The target is a DUF1844 domain-containing protein from unclassified Acidobacteriota, or possibly one domain of it: MSLLTSAMFQMGLAARPGEPPPPPDLVAAQETIDLLLVLQEKTKGNLTKEEEEILNGGLYELRMAFVELNRRMGRPVR

The starting design is a minibinder of 82 residues: MSSLREDLEFFKRIAKRNPDPAAQSIAAVLEAIVRDRERGGSGSSRRGRRRFLRIILESARRYWGPDSPFVRALASLIRALS

In silico complex, binder last:
């Protein structure tokens, strides 16, 4: 299970087999996204093109999703 | 073949009939992705977006079933986004 998938679980966008999508935990999702941002920086230049595209693209979508969900739930974006 | 906006509006109508908070979260995120695409969303790679959307669709299919109206509308919208 990747960190991308973990953040998606925390936002209620993914589910484990046989389980409902969990209630969103945007505090945890923020922490996981922050960790992914650190990982993105520390792995710069050390990923295959495919890995880089998945990480960069996935992180872009996660951050956009986070902003939208946070806005709808009325939580301040930090 | 429908326009992306027509697919989004249909999906939103179907999503309103699904009271599950997870379905509402997915709907909000898909709308944001469509709006980003309409602005020429060049900040995302197609491969990363496809991986993200496939995870959502697979989870929805597992939870609501492939024949759910919500899942069918979601799949159509994701196909249009491809």
């Amino acid at each position: 299970m990747s960190l991308l998938t973990s953040a998606m679980f925390q936002m209620g966008l993914a589910a484990r087999p046989g389980e409902p999508p969990p209630p969103p935990d945007l505090v945890a999702a923020q922490e996981t996204i922050d960790l992914l941002l650190v990982l993105q920086e520390k792995t710069k230049g050390n990923l295959t093109k495919e890995e880089e595209e998945i990480l960069n693209g996935g992180l872009y979508e996660l951050r956009m999703a986070f902003v939208e969900l946070n806005r709808r739930m009325g939580r301040p974006v930090r | 073949m429908s326009s992306l906006r027509e697919d989004l509006e249909f999906f939103k109508r179907i999503a309103k009939r699904n009271p599950d908070p997870a379905a509402q979260s997915i709907a909000a995120v898909l709308e944001a992705i469509v709006r980003d695409r309409e602005r020429g969303g060049s900040g995302s790679s197609r491969r990363g977006r496809r991986r993200f959307l496939r995870i959502i669709l697979e989870s929805a299919r597992r939870y609501w079933g492939p024949d759910s109206p919500f899942v069918r509308a979601l799949a159509s919208l994701i196909r249009a986004l491809s």

The site combines helical surface with a proline-rich loop. The target offers hydrophobic side chains at Met8, Leu13, Met64, Ala65 and Leu69, with charged ones nearby, including Glu53, Glu61, Glu68 and Arg72. The binder meets them with its second and third helices and the connecting loop.

Every structure and outcome here is a model's prediction, untested at the bench. All substitutions are in the binder, and each mutant is made from and compared with the baseline, the best design so far.

What happens if we change valine 29 to tryptophan, in the second helix?

Result: A large predicted loss. Val29 nestles against the target's Leu13, Ala65 and Leu69, whereas the mutant cannot be placed on the target with confidence. Tryptophan is hydrophobic too, but its double ring is probably too big for this space.

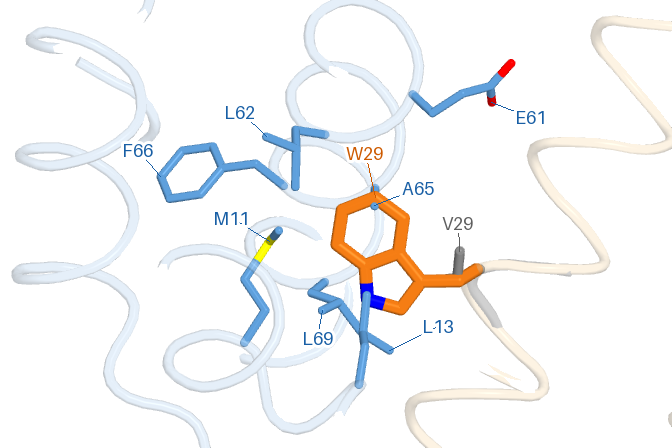
Valine 29 to tryptophan, overlaid on the baseline pose, with the old side chain gray, the new one orange and target residues, including Leu13, Ala65 and Leu69, blue. These views use one predicted model apiece and draw its polar contacts as dashes; a bond that most other predictions lack is treated as absent in the text.

How does glycine 48 to glutamate fare, in the third helix?

Result: The mutant is far less likely to bind, by the model. Gly48 only grazes the target's Glu53, Ile54, Gly57 and Gly58, and with glutamate no reliable arrangement emerges. A long side chain may crowd the target helix, and this one also brings negative charge toward its Glu53.

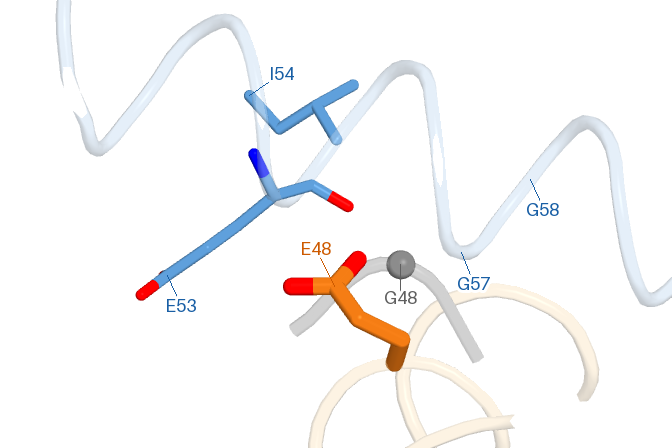
Glycine 48 to glutamate, with target residues Glu53, Ile54, Gly57 and Gly58.

What about alanine 32 to methionine, back in the second helix?

Result: The modelled interface deteriorates sharply. The methyl group of Ala32 rests against the target's Glu68, and the methionine mutant has no convincing fit. The helices likely approach too closely here for a longer side chain.

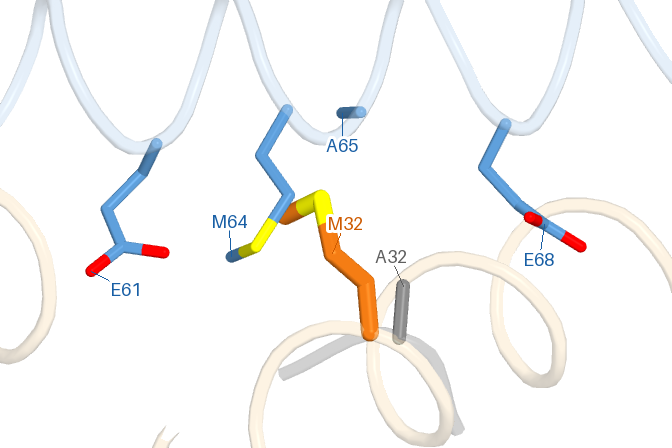
Alanine 32 to methionine, overlaid on the baseline pose, with target residues Met64, Ala65 and Glu68.

Moving to the binder's loop, what would you expect from glycine 43 to phenylalanine?

Result: The predicted loss is large. Gly43 brushes the target's Tyr60, so one could imagine two rings stacking, yet the model cannot settle on a complex. Glycine allows backbone angles that other residues resist, and the loop may depend on them.

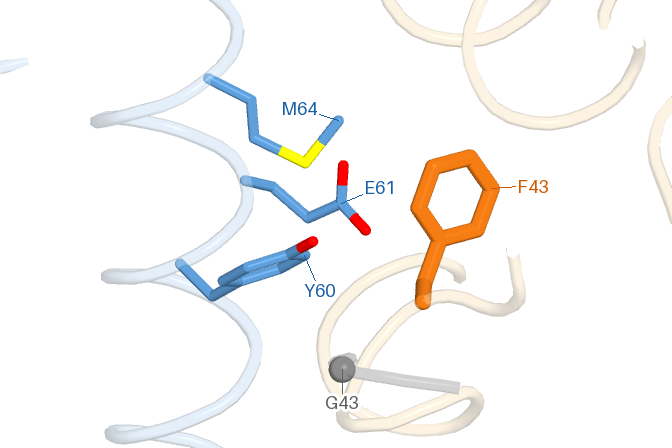
Glycine 43 to phenylalanine, with target residues Tyr60, Glu61 and Met64.

And if glycine 43 to tryptophan comes with arginine 47 to asparagine, in the third helix?

Result: By the model, binding is much less likely. The pair removes both the loop glycine beside the target's Tyr60 and an arginine that forms salt bridges with the target's Glu50 and Glu53. There is no dependable structure to inspect, and either substitution could be responsible.

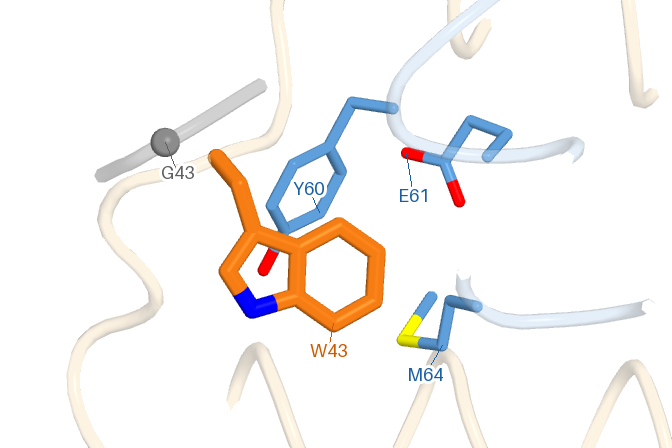
Glycine 43 to tryptophan, overlaid on the baseline pose, with target residues Tyr60, Glu61 and Met64.

What does isoleucine 33 to aspartate do in the second helix?

Result: It brings a large predicted loss. Ile33 lies against the target's Met64, while the mutant's placement is uncertain. A plausible reason is the cost of pressing a charged group, which prefers water, against a nonpolar side chain.

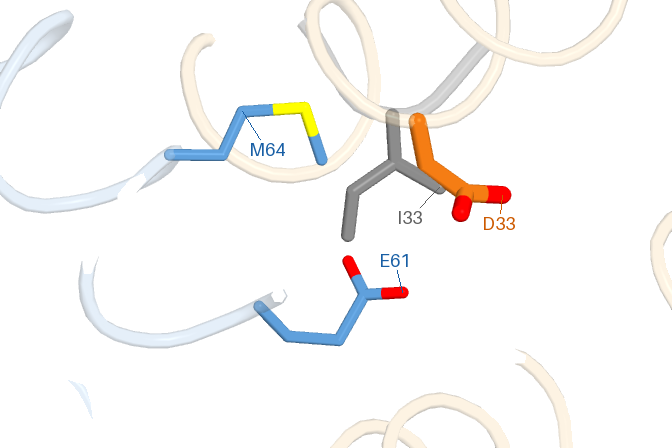
Isoleucine 33 to aspartate, overlaid on the baseline pose, with target residues Glu61 and Met64.

In the third helix, what follows from phenylalanine 52 to aspartate?

Result: The modelled interface deteriorates severely. The ring of Phe52 spans the target's Met8, Glu61 and Leu62, and without it no trustworthy complex appears. Aspartate presumably leaves hydrophobic surface uncovered while repelling that glutamate.

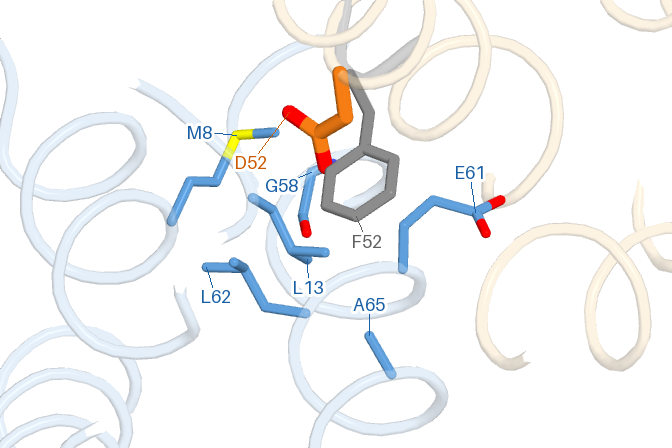
Phenylalanine 52 to aspartate, overlaid on the baseline pose, with target residues Met8, Glu61 and Leu62.

Further along that helix, how does serine 59 to valine turn out?

Result: The model makes this mutant far less likely to bind. Ser59 touches Ala14 in the target's loop and hydrogen bonds to the backbone of its Ala15. Valine is bulkier and has no hydroxyl for that bond, which may explain why the mutant finds no well-defined position.

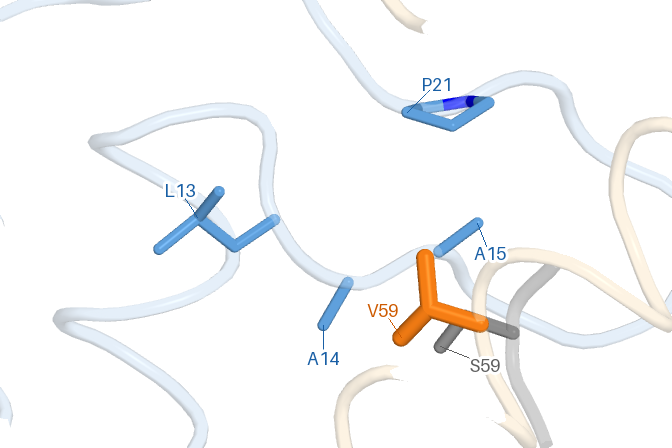
Serine 59 to valine, overlaid on the baseline pose, with target residues Leu13, Ala14, Ala15 and Pro21.

What if each contacting helix takes a substitution, alanine 28 to valine and glycine 48 to alanine?

Result: A large predicted gain, and this mutant becomes the baseline. Where Ala28 meets only the target's Arg72, Val28 also reaches its Glu68 and Leu69. Ala48 sets its methyl group against the target's Gly57, where the lack of a side chain leaves the backbone accessible.

Elsewhere, binder Ile26 picks up target Leu13, and binder Ser45 shifts its hydrogen bond from the backbone of target Glu53 to the side chain. Binder Arg47 stops leaning on target Glu50 and Ile54. Small nonpolar additions seem to fill gaps, though we cannot divide the credit between them.

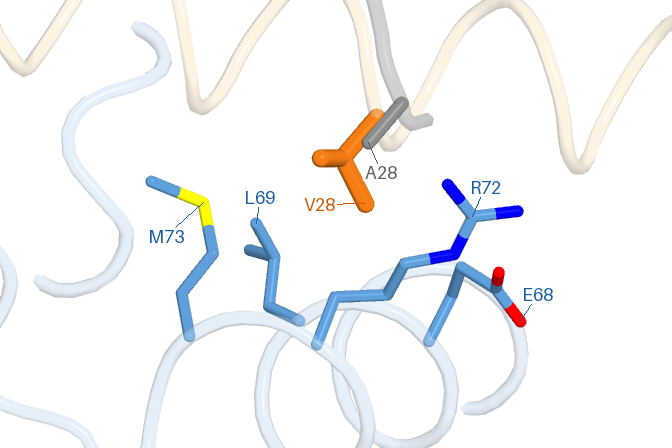
Alanine 28 to valine, with target residues Glu68, Leu69, Arg72 and Met73.

From this baseline, what comes of alanine 48 to arginine?

Result: The modelled interface deteriorates greatly. Arg48 keeps the contact with target Gly57, reaches target Glu53 and Ile54, and hydrogen bonds to that glutamate's backbone. However, binder Ser45 loses its hydrogen bond to the same glutamate, and binder Arg47 loses its packing there. A long side chain apparently makes its own contacts at its neighbours' expense.

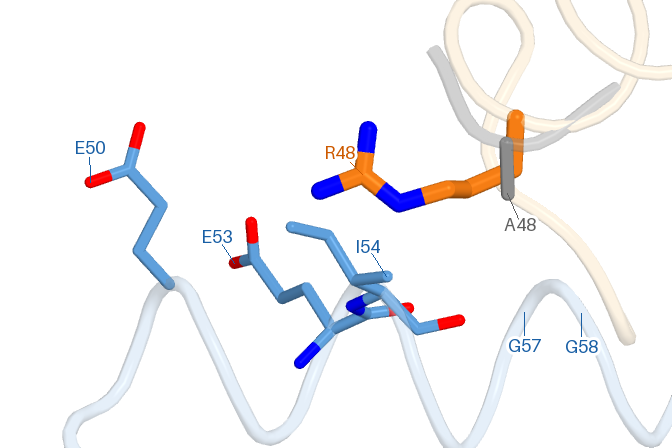
Alanine 48 to arginine, with target residues Glu53, Ile54 and Gly57.

How does the third helix respond to arginine 47 to asparagine plus phenylalanine 52 to tyrosine?

Result: The pair gives a large predicted loss, with no clear docking arrangement. Asparagine cannot keep the salt bridge to target Glu53, and tyrosine adds a hydroxyl to a ring that sits against target Met8 and Glu61. Burying that hydroxyl could be costly, but this mutant does not separate the two effects.

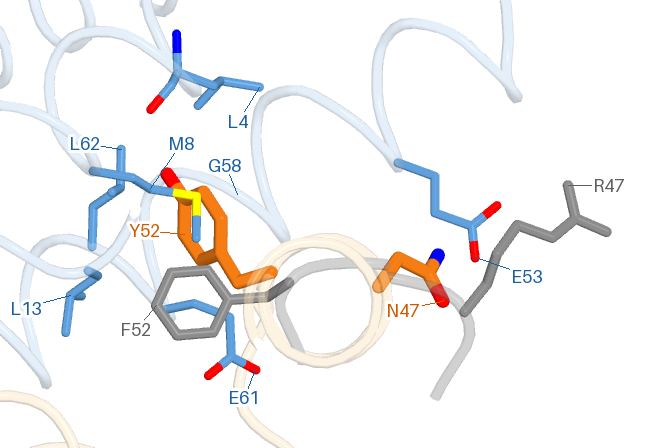
Phenylalanine 52 to tyrosine and arginine 47 to asparagine, overlaid on the baseline pose, with target residues Met8, Glu53 and Glu61.

What is your guess for valine 29 to isoleucine together with tyrosine 63 to lysine?

Result: Binding is far less likely, by the model. Ile29 keeps valine's three partners, but in the third helix Lys63 holds only target Pro21, where tyrosine also covers Glu19 and Pro20. Binder Arg62 loses a hydrogen bond to the backbone of target Ala15, and binder Arg47 loses packing against target Glu53. Aromatic rings sit well on prolines, so the missing tyrosine is a suspect, though an unproven one.

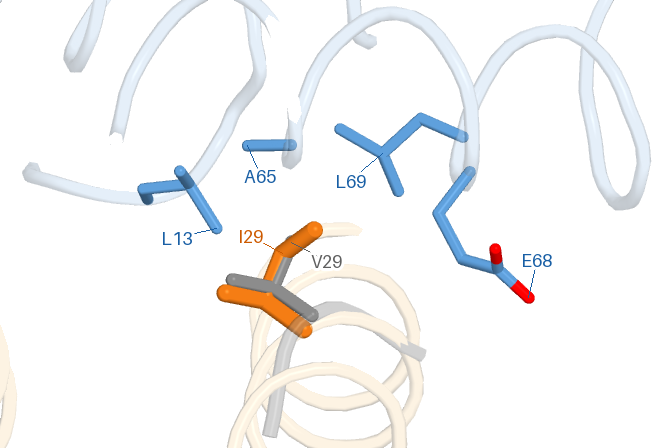
Valine 29 to isoleucine, with target residues Leu13, Ala65, Glu68 and Leu69.

Where do arginine 47 to histidine and isoleucine 56 to phenylalanine take us, both in the third helix?

Result: The modelled interface deteriorates badly, and the binder's position becomes unclear. In the baseline, Arg47 pairs with target Glu53 and Ile56 rests on target Met8. Histidine is shorter than arginine and mostly uncharged, while phenylalanine may crowd the methionine. Either or both could matter.

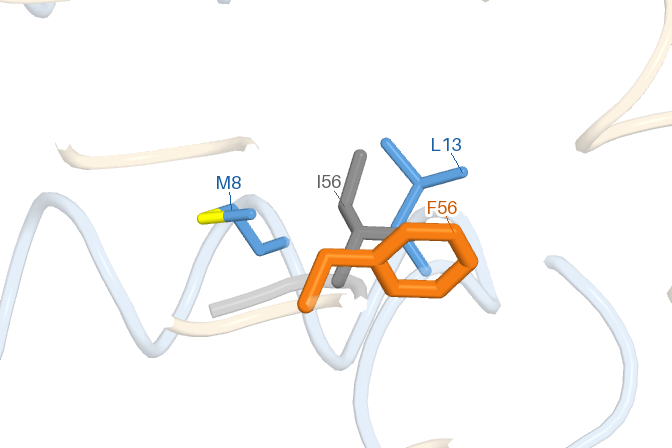
Isoleucine 56 to phenylalanine, overlaid on the baseline pose, with target residues Met8 and Leu13.

What about two added positive charges, glycine 43 to lysine and alanine 48 to arginine?

Result: A large predicted loss follows. Lys43 finds no lasting partner, and Arg48, like alanine, lies against target Gly57. Binder Asp36 loses its packing with target Met64, while the binder's Ser45 hydrogen bond and Arg47 packing at target Glu53 disappear again. Arg48 alone already does poorly, so it may suffice to explain this.

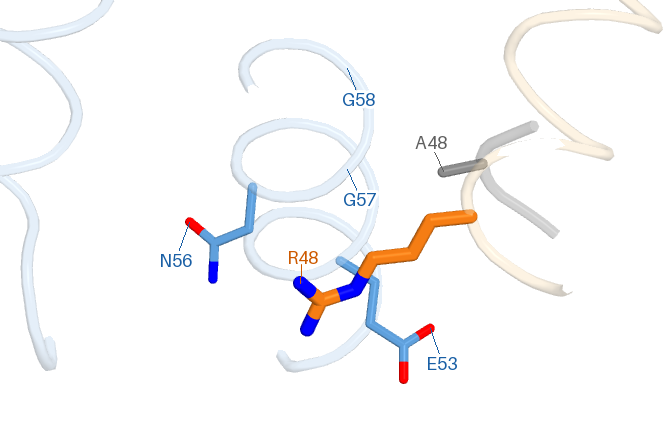
Alanine 48 to arginine, with target residues Glu53, Asn56, Gly57 and Gly58.

Toward the end of the third helix, what is the effect of arginine 62 to serine?

Result: The modelled interface improves, and Ser62 joins the baseline. Arg62 lies against target Pro17 and hydrogen bonds to the backbone of target Ala15, whereas serine bonds to the backbone of target Gly18. Binder Ser59 gains packing against that Ala15, although binder Ile26 lets go of target Leu13. A short polar side chain perhaps lets the target's loop settle more comfortably against the helix.

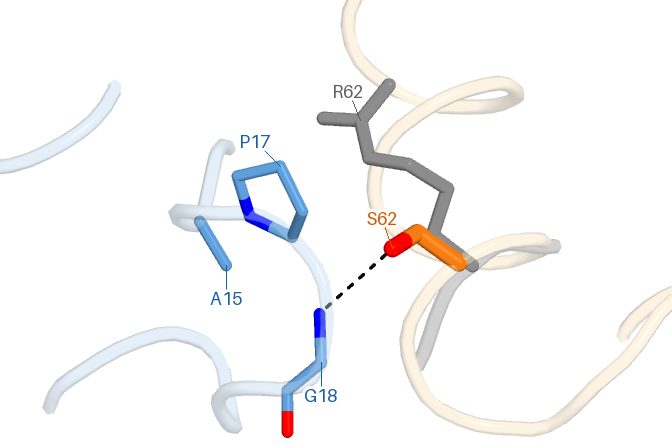
Arginine 62 to serine, with target residues Ala15, Pro17 and Gly18.

Returning to the second helix, how does isoleucine 33 to threonine compare?

Result: The prediction is essentially unchanged, and the baseline keeps isoleucine. Thr33 only skims the target's Met64, so isoleucine's fuller contact appears dispensable. This suggests that aspartate's trouble here comes more from its charge than from lost packing.

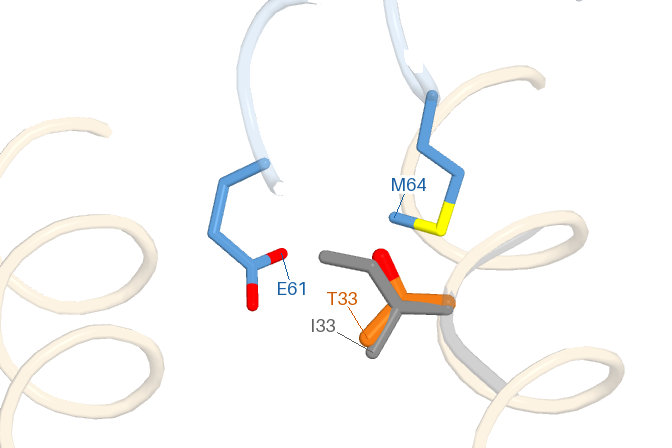
Isoleucine 33 to threonine, with target residues Glu61 and Met64.

Earlier in the same helix, what happens with serine 25 to valine?

Result: This mutant is more likely to bind, by the model, and becomes the baseline. Ser25 makes only glancing contact with a largely nonpolar patch, while Val25 sits against the target's Gly12, Pro24, Leu69 and Met73. Its two methyl groups probably suit these surroundings better than a hydroxyl does, enough to outweigh binder Tyr63 losing contact with target Pro21.

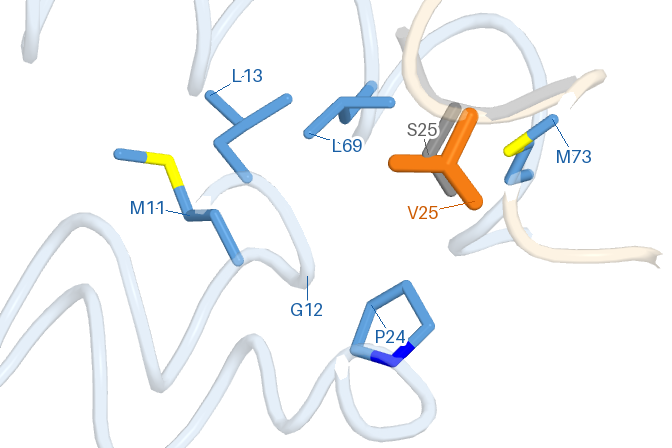
Serine 25 to valine, with target residues Gly12, Pro24, Leu69 and Met73.

What would you predict for glutamate 31 to glutamine, also in the second helix?

Result: The predicted loss is large. The salt bridge from Glu31 to the target's Arg72 gives way to a hydrogen bond, and binder Ser59 loses its packing against target Ala15. Since the two side chains are nearly the same size, the negative charge is probably what counts.

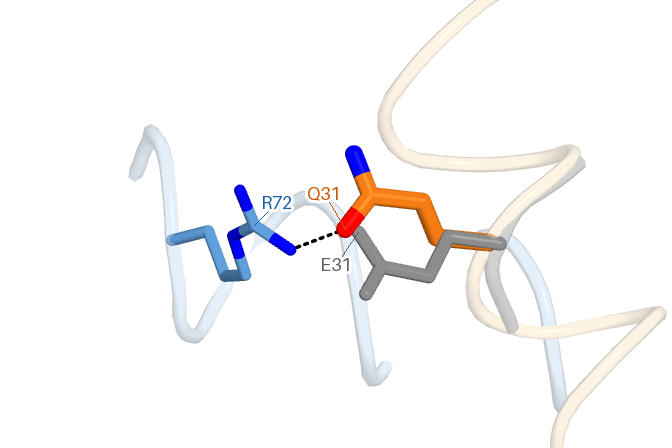
Glutamate 31 to glutamine, with target residue Arg72.

And how does arginine 47 to lysine fare, in the third helix?

Result: By the model, binding is about as likely as before, and arginine stays. Lys47 remains positive but hardly reaches the target's Glu53, so the salt bridge goes at little apparent cost. That hints that the earlier double mutants involving position 47 suffer from their other substitutions, although they also give up the charge.

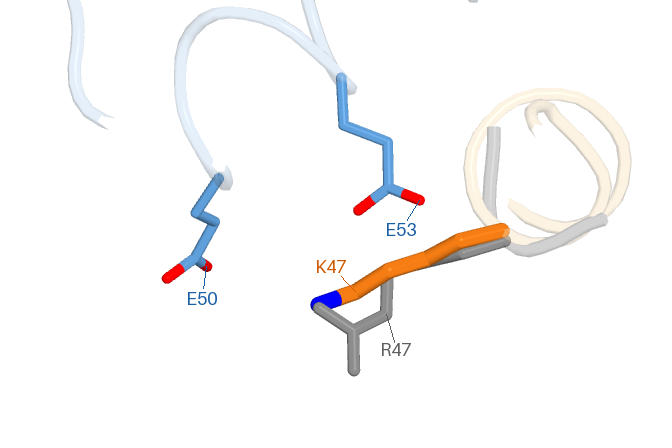
Arginine 47 to lysine, with target residues Glu50 and Glu53.

The best design, a large predicted gain over the start with a confidently modelled interface, carries serine 25 to valine, alanine 28 to valine, glycine 48 to alanine and arginine 62 to serine: MSSLREDLEFFKRIAKRNPDPAAQVIAVVLEAIVRDRERGGSGSSRRARRRFLRIILESARSYWGPDSPFVRALASLIRALS

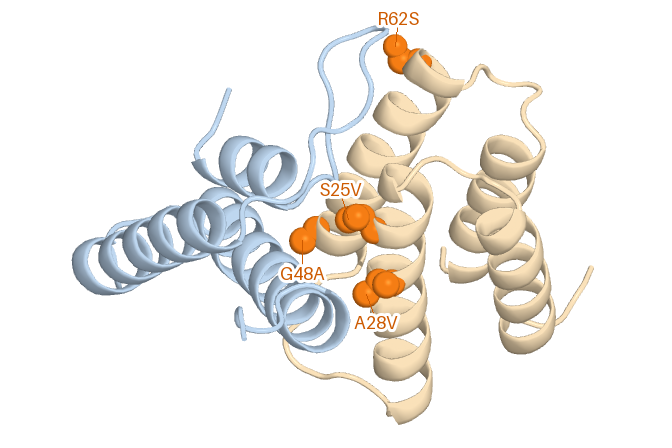
The whole final complex, with the target pale blue, the binder pale orange and the side chains that differ from the start as orange spheres.

So what does this target want from a binder? On the second helix, the predictions favor compact nonpolar side chains: valines at 25, 28 and 29 around target Leu69, and alanine at 32 against target Glu68. They also favor a negative charge at 31, facing target Arg72.

On the third helix, they favor alanine at 48 against target Gly57, with Phe52 and probably Ile56 covering target Met8. Serines at 59 and 62 suit the backbone of the target's loop, and an aromatic ring at 63 seems worth keeping beside its prolines. Binder positions 33 and 47 allow some latitude, accepting threonine and lysine respectively.

The predictions argue against bulky side chains at binder positions 29, 32 and 48, aspartate at 33 or 52, valine at 59, neutralizing Glu31, and replacing the loop's Gly43 with a large residue.